Designing a nanobody against a bacterial DUF2185 domain-containing protein

Target sequence: MKIIEENKNKSAITTKYVVNNNSIIVSVFYDEDGDWQFFGKEEVSEEDAIVVSIQEMIDIDKSLVNLPDLKEGESAYRKNKESIWLIRK

Starting nanobody, numbered sequentially along the chain: EVQLVESGGGLVQPGRSLTLSCAASGFTSSLYADGWYRQAPGKQRELVALIGIESTYYADSVKGRFTISRDNAKNSIYLQMNSLRPEDTALYYCAKKRLAIGRLDGSSRTYWGQGTQVTVSS

Computed backbone of the complex, before any changes:
Amino acid sequence: MKIIEENKNKSAITTKYVVNNNSIIVSVFYDEDGDWQFFGKEEVSEEDAIVVSIQEMIDIDKSLVNLPDLKEGESAYRKNKESIWLIRK
Amino acid sequence: EVQLVESGGGLVQPGRSLTLSCAASGFTSSLYADGWYRQAPGKQRELVALIGIESTYYADSVKGRFTISRDNAKNSIYLQMNSLRPEDTALYYCAKKRLAIGRLDGSSRTYWGQGTQVTVSS
């Protein structure tokens, strides 16, 4: 699934660091249920999850449209906002 | 081991209300988004509602009619369903979606209950 082909009203999980603190998204998961999860560099040892729409995620970071085609259970990562996305097996 | 047991389903007339409950056991302190999914015959399972720590999400088809809530002291997740319609007829599943971040678990595993049937017909 490419995020640009996804239902923009579909729910996604992120963190308050990404939403409230402008943390750069560096890890993206297309999980085993076909749901999306987005994380910055921060260690998430607290219960900081926030539920948003795919459209809200793209509005936060438009470079997400460059995500590769991910199969269920795959993830993509990058070093910073200017880096290309690499698929983690 | 996480176990999820749904209850509260049944046969109701259109316009009526139901409350679904989900009892969780074996709960860890790992990060979760909790939710309700539903599956009608011949259709794919679809998300109905999710609840995080500080946020909730609803599918457009249920907004304003359904309310998700959570009672952490009772390890329970609830779905209040008002103004039920025939198209809400489905098997409703409770789910706990573990966040996929970090090496601690390394997976985004979802835990599912067995489902509780909701049938809306006159």
């Amino acid at each position: 699934m490419k995020i640009i082909e996804e239902n923009k009203n579909k729910s996604a999980i992120t963190t308050k660091y990404v939403v409230n603190n402008n943390s750069i998204i560096v890890s993206v998961f297309y999980d085993e249920d076909g749901d999306w999860q987005f994380f910055g560099k921060e260690e998430v040892s607290e219960e900081d999850a926030i539920v948003v729409s795919i459209q809200e995620m793209i509005d936060i970071d438009k470079s997400l449209v460059n995500l590769p085609d991910l199969k269920e259970g795959e993830s993509a990562y990058r070093k910073n906002k200017e880096s290309i996305w690499l698929i983690r097996k | 081991e996480v176990q999820l047991v749904e209850s509260g389903g049944g046969l109701v007339q259109p316009g009526r209300s139901l409350t679904l409950s989900c009892a969780a056991s074996g709960f860890t302190s790992s990060l979760y988004a909790d939710g309700w999914y539903r599956q009608a015959p011949g259709k794919q399972r679809e998300l109905v509602a999710l609840i995080g720590i500080e946020s909730t999400y609803y599918a457009d088809s249920v907004k304003g009619r359904f309310t998700i809530s959570r009672d952490n002291a009772k390890n329970s997740i609830y779905l209040q369903m008002n103004s039920l319609r025939p198209e809400d007829t489905a098997l409703y599943y409770c789910a706990k979606k573990r966040l996929a971040i970090g090496r601690l678990d390394g997976s985004s595993r979802t835990y599912w209950g067995q489902g509780t049937q909701v049938t809306v017909s006159s």

All structures and outcomes are computed rather than measured, with each effect judged by comparing predicted interfaces.

1. Problem: In the model, does mutating the binder's CDR3 isoleucine 101 to tryptophan tighten or loosen the complex? Solution: Neither; predicted binding is about the same. Trp101 lies against target Phe39, Glu42, Glu43 and Val44 and hydrogen-bonds to the Glu42 backbone, without evident benefit. The starting design, which has no reliable pose, remains the running best.

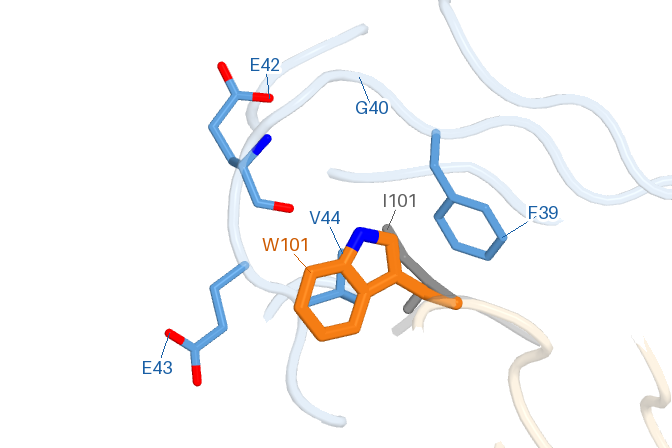
Isoleucine 101 (gray) to tryptophan (orange), with target Phe39, Glu42, Glu43 and Val44 (blue). The close-ups each come from a single predicted structure, whose polar contacts are dashed; only those that persist from model to model count as bonds in the text.

2. Problem: Where does the CDR3 leucine 99 to valine variant land relative to the running best? Solution: Below it, in the prediction. Neither design docks convincingly, so contacts cannot explain why the shorter side chain fares worse.

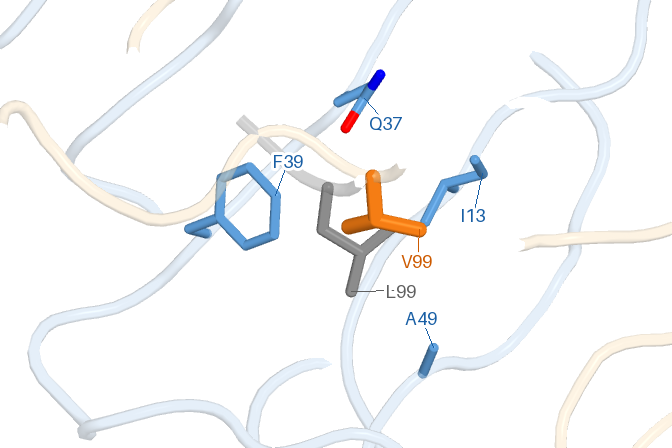
Leucine 99 to valine, with target Ile13, Gln37, Phe39 and Ala49.

3. Problem: What's the likely effect of CDR2 glycine 52 to leucine with CDR3 alanine 100 to leucine? Solution: A predicted gain in binding, and both are kept. In a now well-defined pose, Leu52 rests on target Ala49, Ile50 and Val51, while Leu100 meets target Phe29 and Gln37, its backbone hydrogen-bonding to the latter. Burying more nonpolar surface plausibly helps, though neither mutation is tested alone.

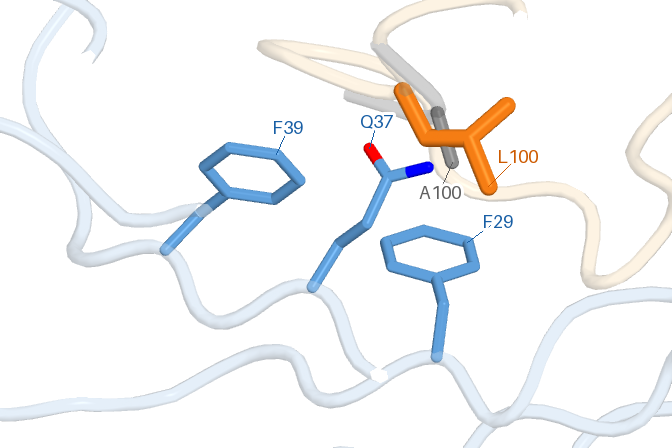
Alanine 100 to leucine, with target Phe29, Gln37 and Phe39.

4. Problem: What happens when the binder carries glutamate 54 to asparagine in CDR2? Solution: Predicted binding improves, and the mutation is kept. Glu54 only grazes target Glu47, whereas Asn54 hydrogen-bonds to its backbone. Placing a neutral donor beside this acidic residue probably outweighs binder Thr110's lost packing against target Asp33.

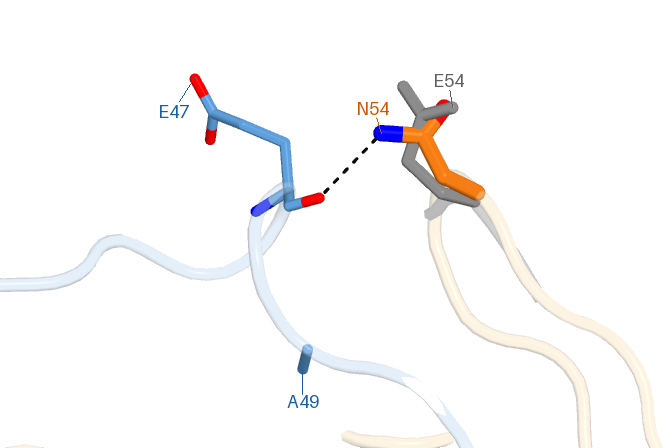
Glutamate 54 to asparagine, with target Glu47 and Ala49.

5. Problem: Is the CDR1 serine 30 to glycine variant predicted to strengthen or weaken binding? Solution: Predicted to weaken it. Serine's hydrogen bond to target Glu46 disappears, as do links from binder Arg98, Leu99 and Arg103 to target Gln37, Glu46 and Phe29, respectively. Glycine's flexibility may unsettle neighbouring CDR3.

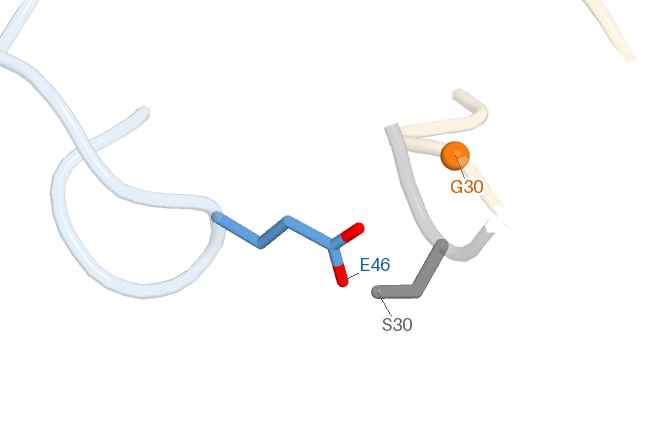
Serine 30 to glycine, with target Glu46.

6. Problem: Do leucine 99 to aspartate and serine 107 to arginine, both in CDR3, tighten or loosen the modelled complex? Solution: They loosen it greatly, leaving no dependable predicted pose. Leu99 normally lies against target Ile13 and Glu46, while Ser107 merely brushes target Gly73. Aspartate would seem ill suited to that nonpolar and acidic patch, but either mutation could be responsible.

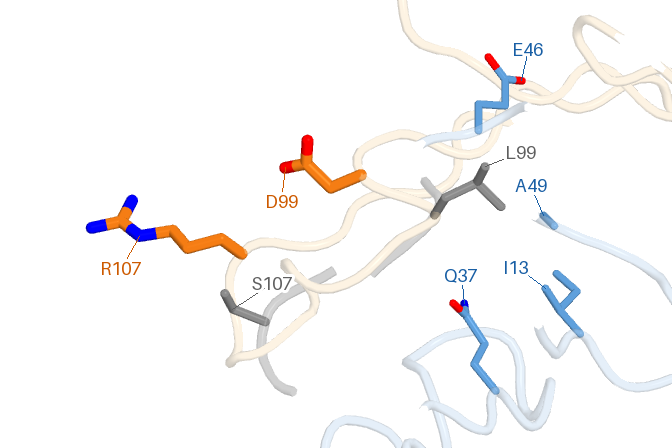
Leucine 99 to aspartate and serine 107 to arginine, with target Ile13, Gln37, Glu46 and Ala49.

7. Problem: Where does the CDR3 arginine 109 to tyrosine variant land relative to the running best? Solution: Below it, as computed. Tyrosine settles against target Glu32, which arginine hardly reaches. However, binder Leu50, Arg103 and Leu104 lose contacts, and Arg103 approaches target Arg88, where like charges may repel.

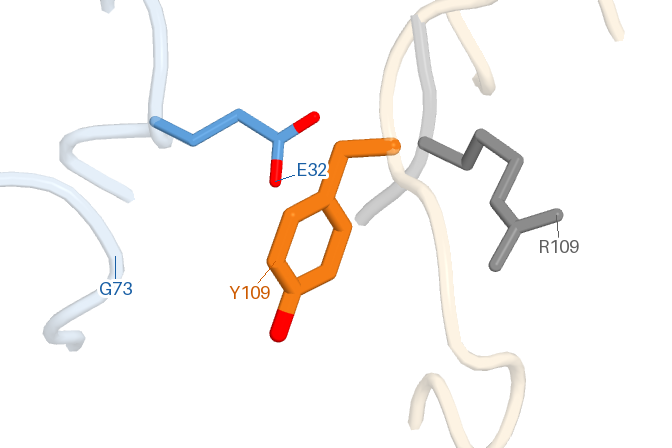
Arginine 109 to tyrosine, with target Glu32 and Gly73.

8. Problem: What's the likely effect of CDR3 threonine 110 to valine? Solution: A large predicted loss in binding, with no trustworthy pose. Valine is similar in shape but cannot make threonine's hydrogen bond to target Asp33, suggesting that the hydroxyl matters.

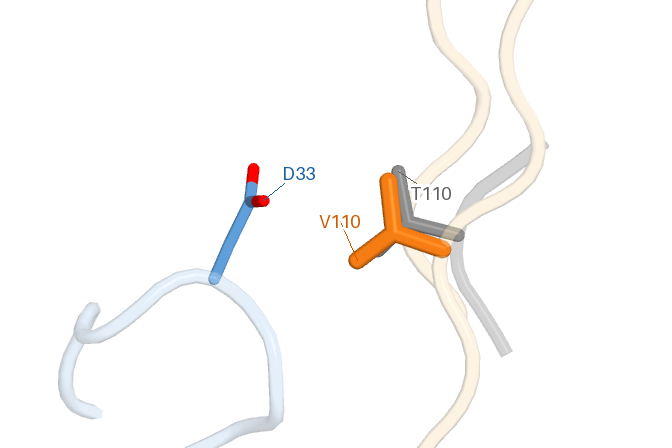
Threonine 110 to valine, with target Asp33.

9. Problem: What happens when the binder carries CDR2 leucine 52 to phenylalanine and CDR3 aspartate 105 to serine? Solution: Predicted binding deteriorates sharply. Position 52 trades target Ile50 for Glu46, while position 105 stays peripheral. Binder Ile101 gains target Ser45, but binder Ser30 and Asn54 lose hydrogen bonds and Ser55 leaves target Ile50. The ring may displace CDR2, although its effect is not isolated.

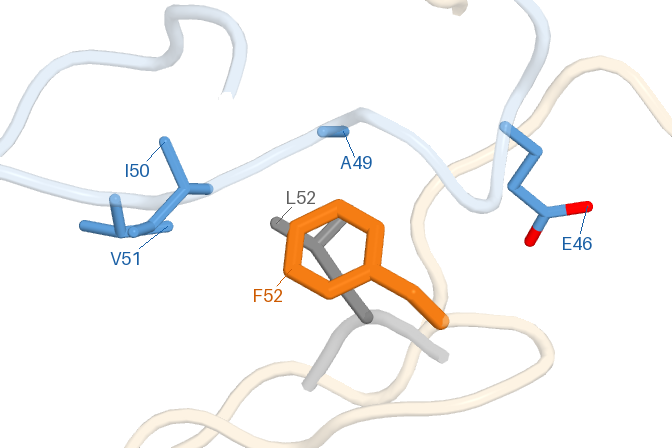
Leucine 52 to phenylalanine, with target Glu46, Ala49, Ile50 and Val51.

10. Problem: Is leucine 52 to isoleucine, with CDR3 glycine 106 to glutamate, predicted to strengthen or weaken binding? Solution: Predicted to weaken it greatly, and the pose becomes uncertain. Isoleucine's earlier branching may fit target Ala49, Ile50 and Val51 poorly, or glutamate may crowd the spot where glycine skims target Phe29, Gly73 and Ser75.

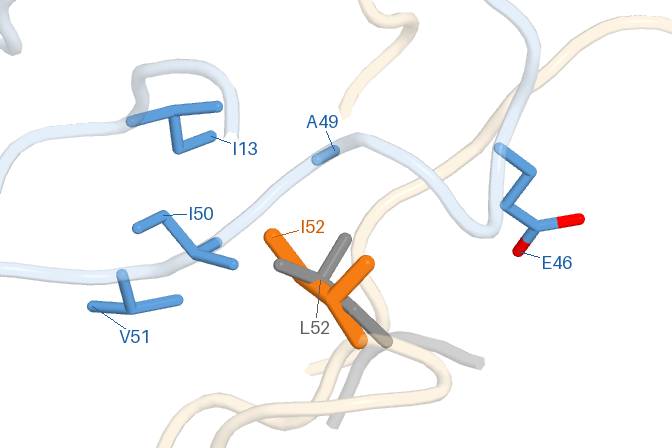
Leucine 52 to isoleucine, with target Ala49, Ile50 and Val51.

11. Problem: Does CDR3 aspartate 105 to glutamate tighten or loosen the modelled complex? Solution: It loosens the modelled complex. Both acids only graze target Phe29, Ser75 and Arg88, and a faint contact with target Lys89 goes. Binder Ser108 gains target Asp31 while binder Arg103 loses target Phe29, so the cost may be indirect.

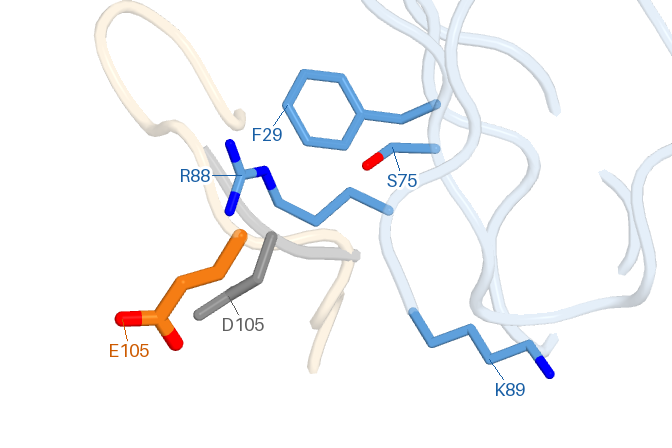
Aspartate 105 to glutamate, with target Phe29, Ser75, Arg88 and Lys89.

12. Problem: Where does the variant combining serine 30 to glycine and isoleucine 101 to proline land? Solution: Below the running best, in the prediction. Proline preserves packing against target Phe39 and Val44, but Gly30 loses target Glu46. Despite new contacts elsewhere, binder Arg98 again loses its backbone hydrogen bond to target Gln37, echoing the glycine mutation alone.

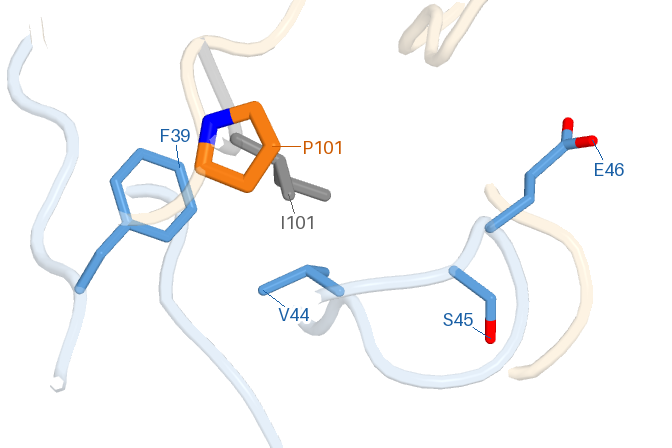
Isoleucine 101 to proline, with target Phe39, Val44, Ser45 and Glu46.

13. Problem: What's the likely effect of leucine 50 to phenylalanine with serine 55 to tyrosine, both in CDR2? Solution: A large predicted loss in binding, without a reliable pose. Leu50 normally rests on target Val51, while Ser55 touches target Ile50 and hydrogen-bonds to the Val51 backbone. Two aromatic rings may be too bulky for this close approach.

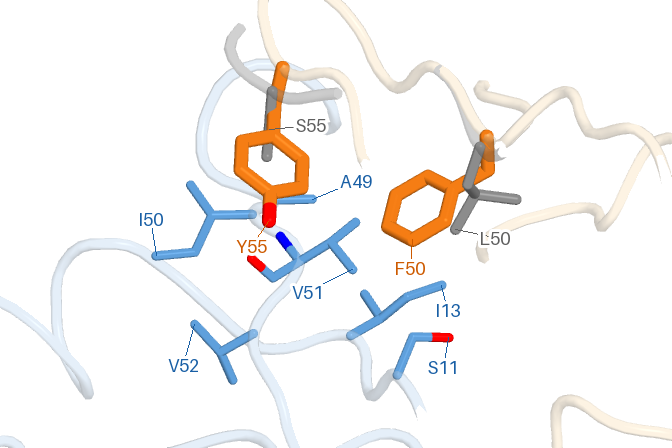
Serine 55 to tyrosine and leucine 50 to phenylalanine, overlaid on the earlier pose, with target Ile50 and Val51.

14. Problem: What happens when the binder carries isoleucine 101 to proline alone? Solution: Predicted binding stays about level, so the running best stands. Proline still meets target Phe39 and Val44. Binder Leu31 gains target Ser45, while binder Ser30 and Leu99 lose their links to target Glu46. This implicates Gly30 in variant 12, and suggests that its cost goes beyond one missing hydrogen bond.

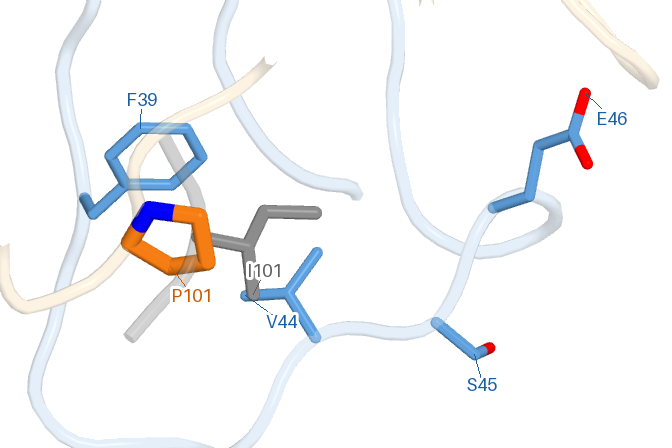
Isoleucine 101 to proline, with target Phe39, Val44, Ser45 and Glu46.

15. Problem: Is the CDR2 tyrosine 57 to tryptophan variant predicted to strengthen or weaken binding? Solution: Predicted to strengthen it, and it becomes the running best. Tryptophan gives up a hydrogen bond to the backbone of target Asn9 but stays against target Ser11 and Val51. Its broader ring may cover that surface better.

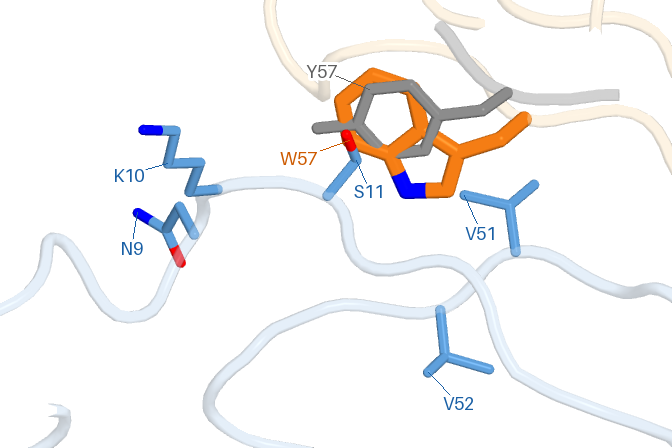
Tyrosine 57 to tryptophan, with target Asn9, Lys10, Ser11 and Val51.

16. Problem: Does CDR3 arginine 103 to phenylalanine tighten or loosen the modelled complex? Solution: It tightens the modelled complex and is carried forward. Phenylalanine touches target Phe29 less than arginine does, so direct contacts do not explain the gain. Removing a positive charge in the region of target Arg88 might contribute.

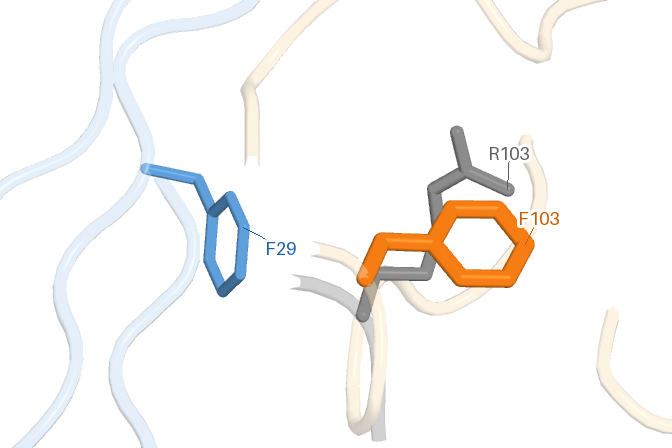
Arginine 103 to phenylalanine, with target Phe29.

17. Problem: Where does the variant combining CDR1 leucine 31 to isoleucine and CDR3 isoleucine 101 to glycine land? Solution: Far below the running best, as computed. Ile31 retains target Ser45 and Glu46, but Gly101 scarcely reaches target Phe39 and Val44. Binder Asp60, Leu104 and Gly106 lose target Asn9, Arg88 and Gly73, respectively, suggesting a wider shift that either mutation could cause.

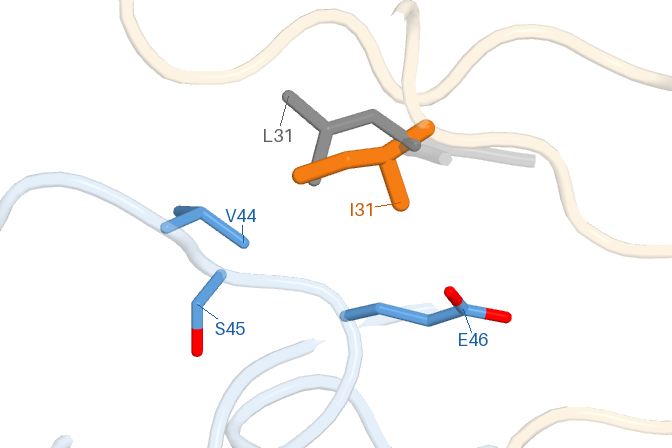
Leucine 31 to isoleucine, with target Val44, Ser45 and Glu46.

18. Problem: What's the likely effect of arginine 98 to proline with isoleucine 101 to glycine, both in CDR3? Solution: A predicted gain in binding, and both are kept. Pro98 retains the backbone hydrogen bond to target Gln37. Gly101 makes only light contact, and binder Leu99 now reaches target Val44, although binder Leu31, Leu104 and Gly106 lose contacts. Proline may brace the loop while glycine frees space, but neither is isolated. Given variant 17, glycine's value may depend on its partner.

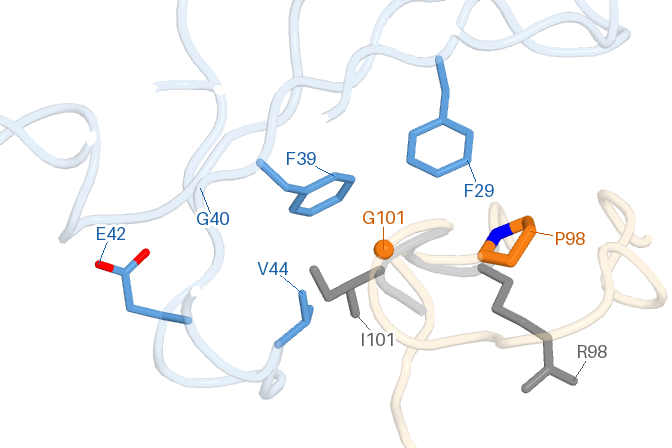
Isoleucine 101 to glycine and arginine 98 to proline, with target Phe29, Phe39 and Val44.

Variant 18 is the best overall, with a confidently modelled interface and far better predicted binding than the start. It carries the new residues Leu52, Asn54, Trp57, Pro98, Leu100, Gly101 and Phe103.

Final sequence: EVQLVESGGGLVQPGRSLTLSCAASGFTSSLYADGWYRQAPGKQRELVALILINSTWYADSVKGRFTISRDNAKNSIYLQMNSLRPEDTALYYCAKKPLLGGFLDGSSRTYWGQGTQVTVSS

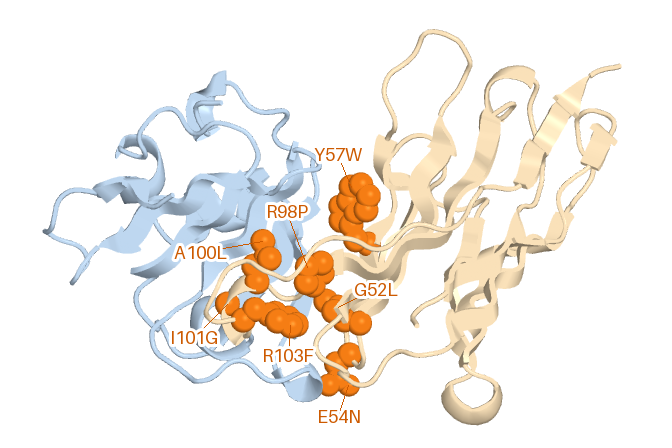
The final complex, with the target pale blue, the binder pale orange and side chains that differ from the start as orange spheres.

The predictions favor nonpolar cover for the target's strands: binder Leu50, Leu52 and Trp57 around target Val51, Leu99 against target Ile13, Val44 and Ala49, and Leu100 against target Phe29 and Gln37. In CDR3 they also favor Pro98 paired with Gly101, and phenylalanine over arginine at 103.

Around this core, they favor small, neutral hydrogen-bonding side chains, with binder Ser30, Asn54, Ser55 and Thr110 meeting target Glu46, Glu47, Val51 and Asp33, respectively. Binder Lys97 forms salt bridges with target Asp31, Asp33 and Asp35, as does binder Arg70 with target Glu46, though neither is varied.

The predictions disfavor glycine at binder position 30, glutamate at 54 or 105, tyrosine at 109 and valine at 99 or 110. Aromatic rings at 50, 52 or 55, isoleucine at 31 or 52, and aspartate at 99 also look risky, though that evidence comes only from paired mutations.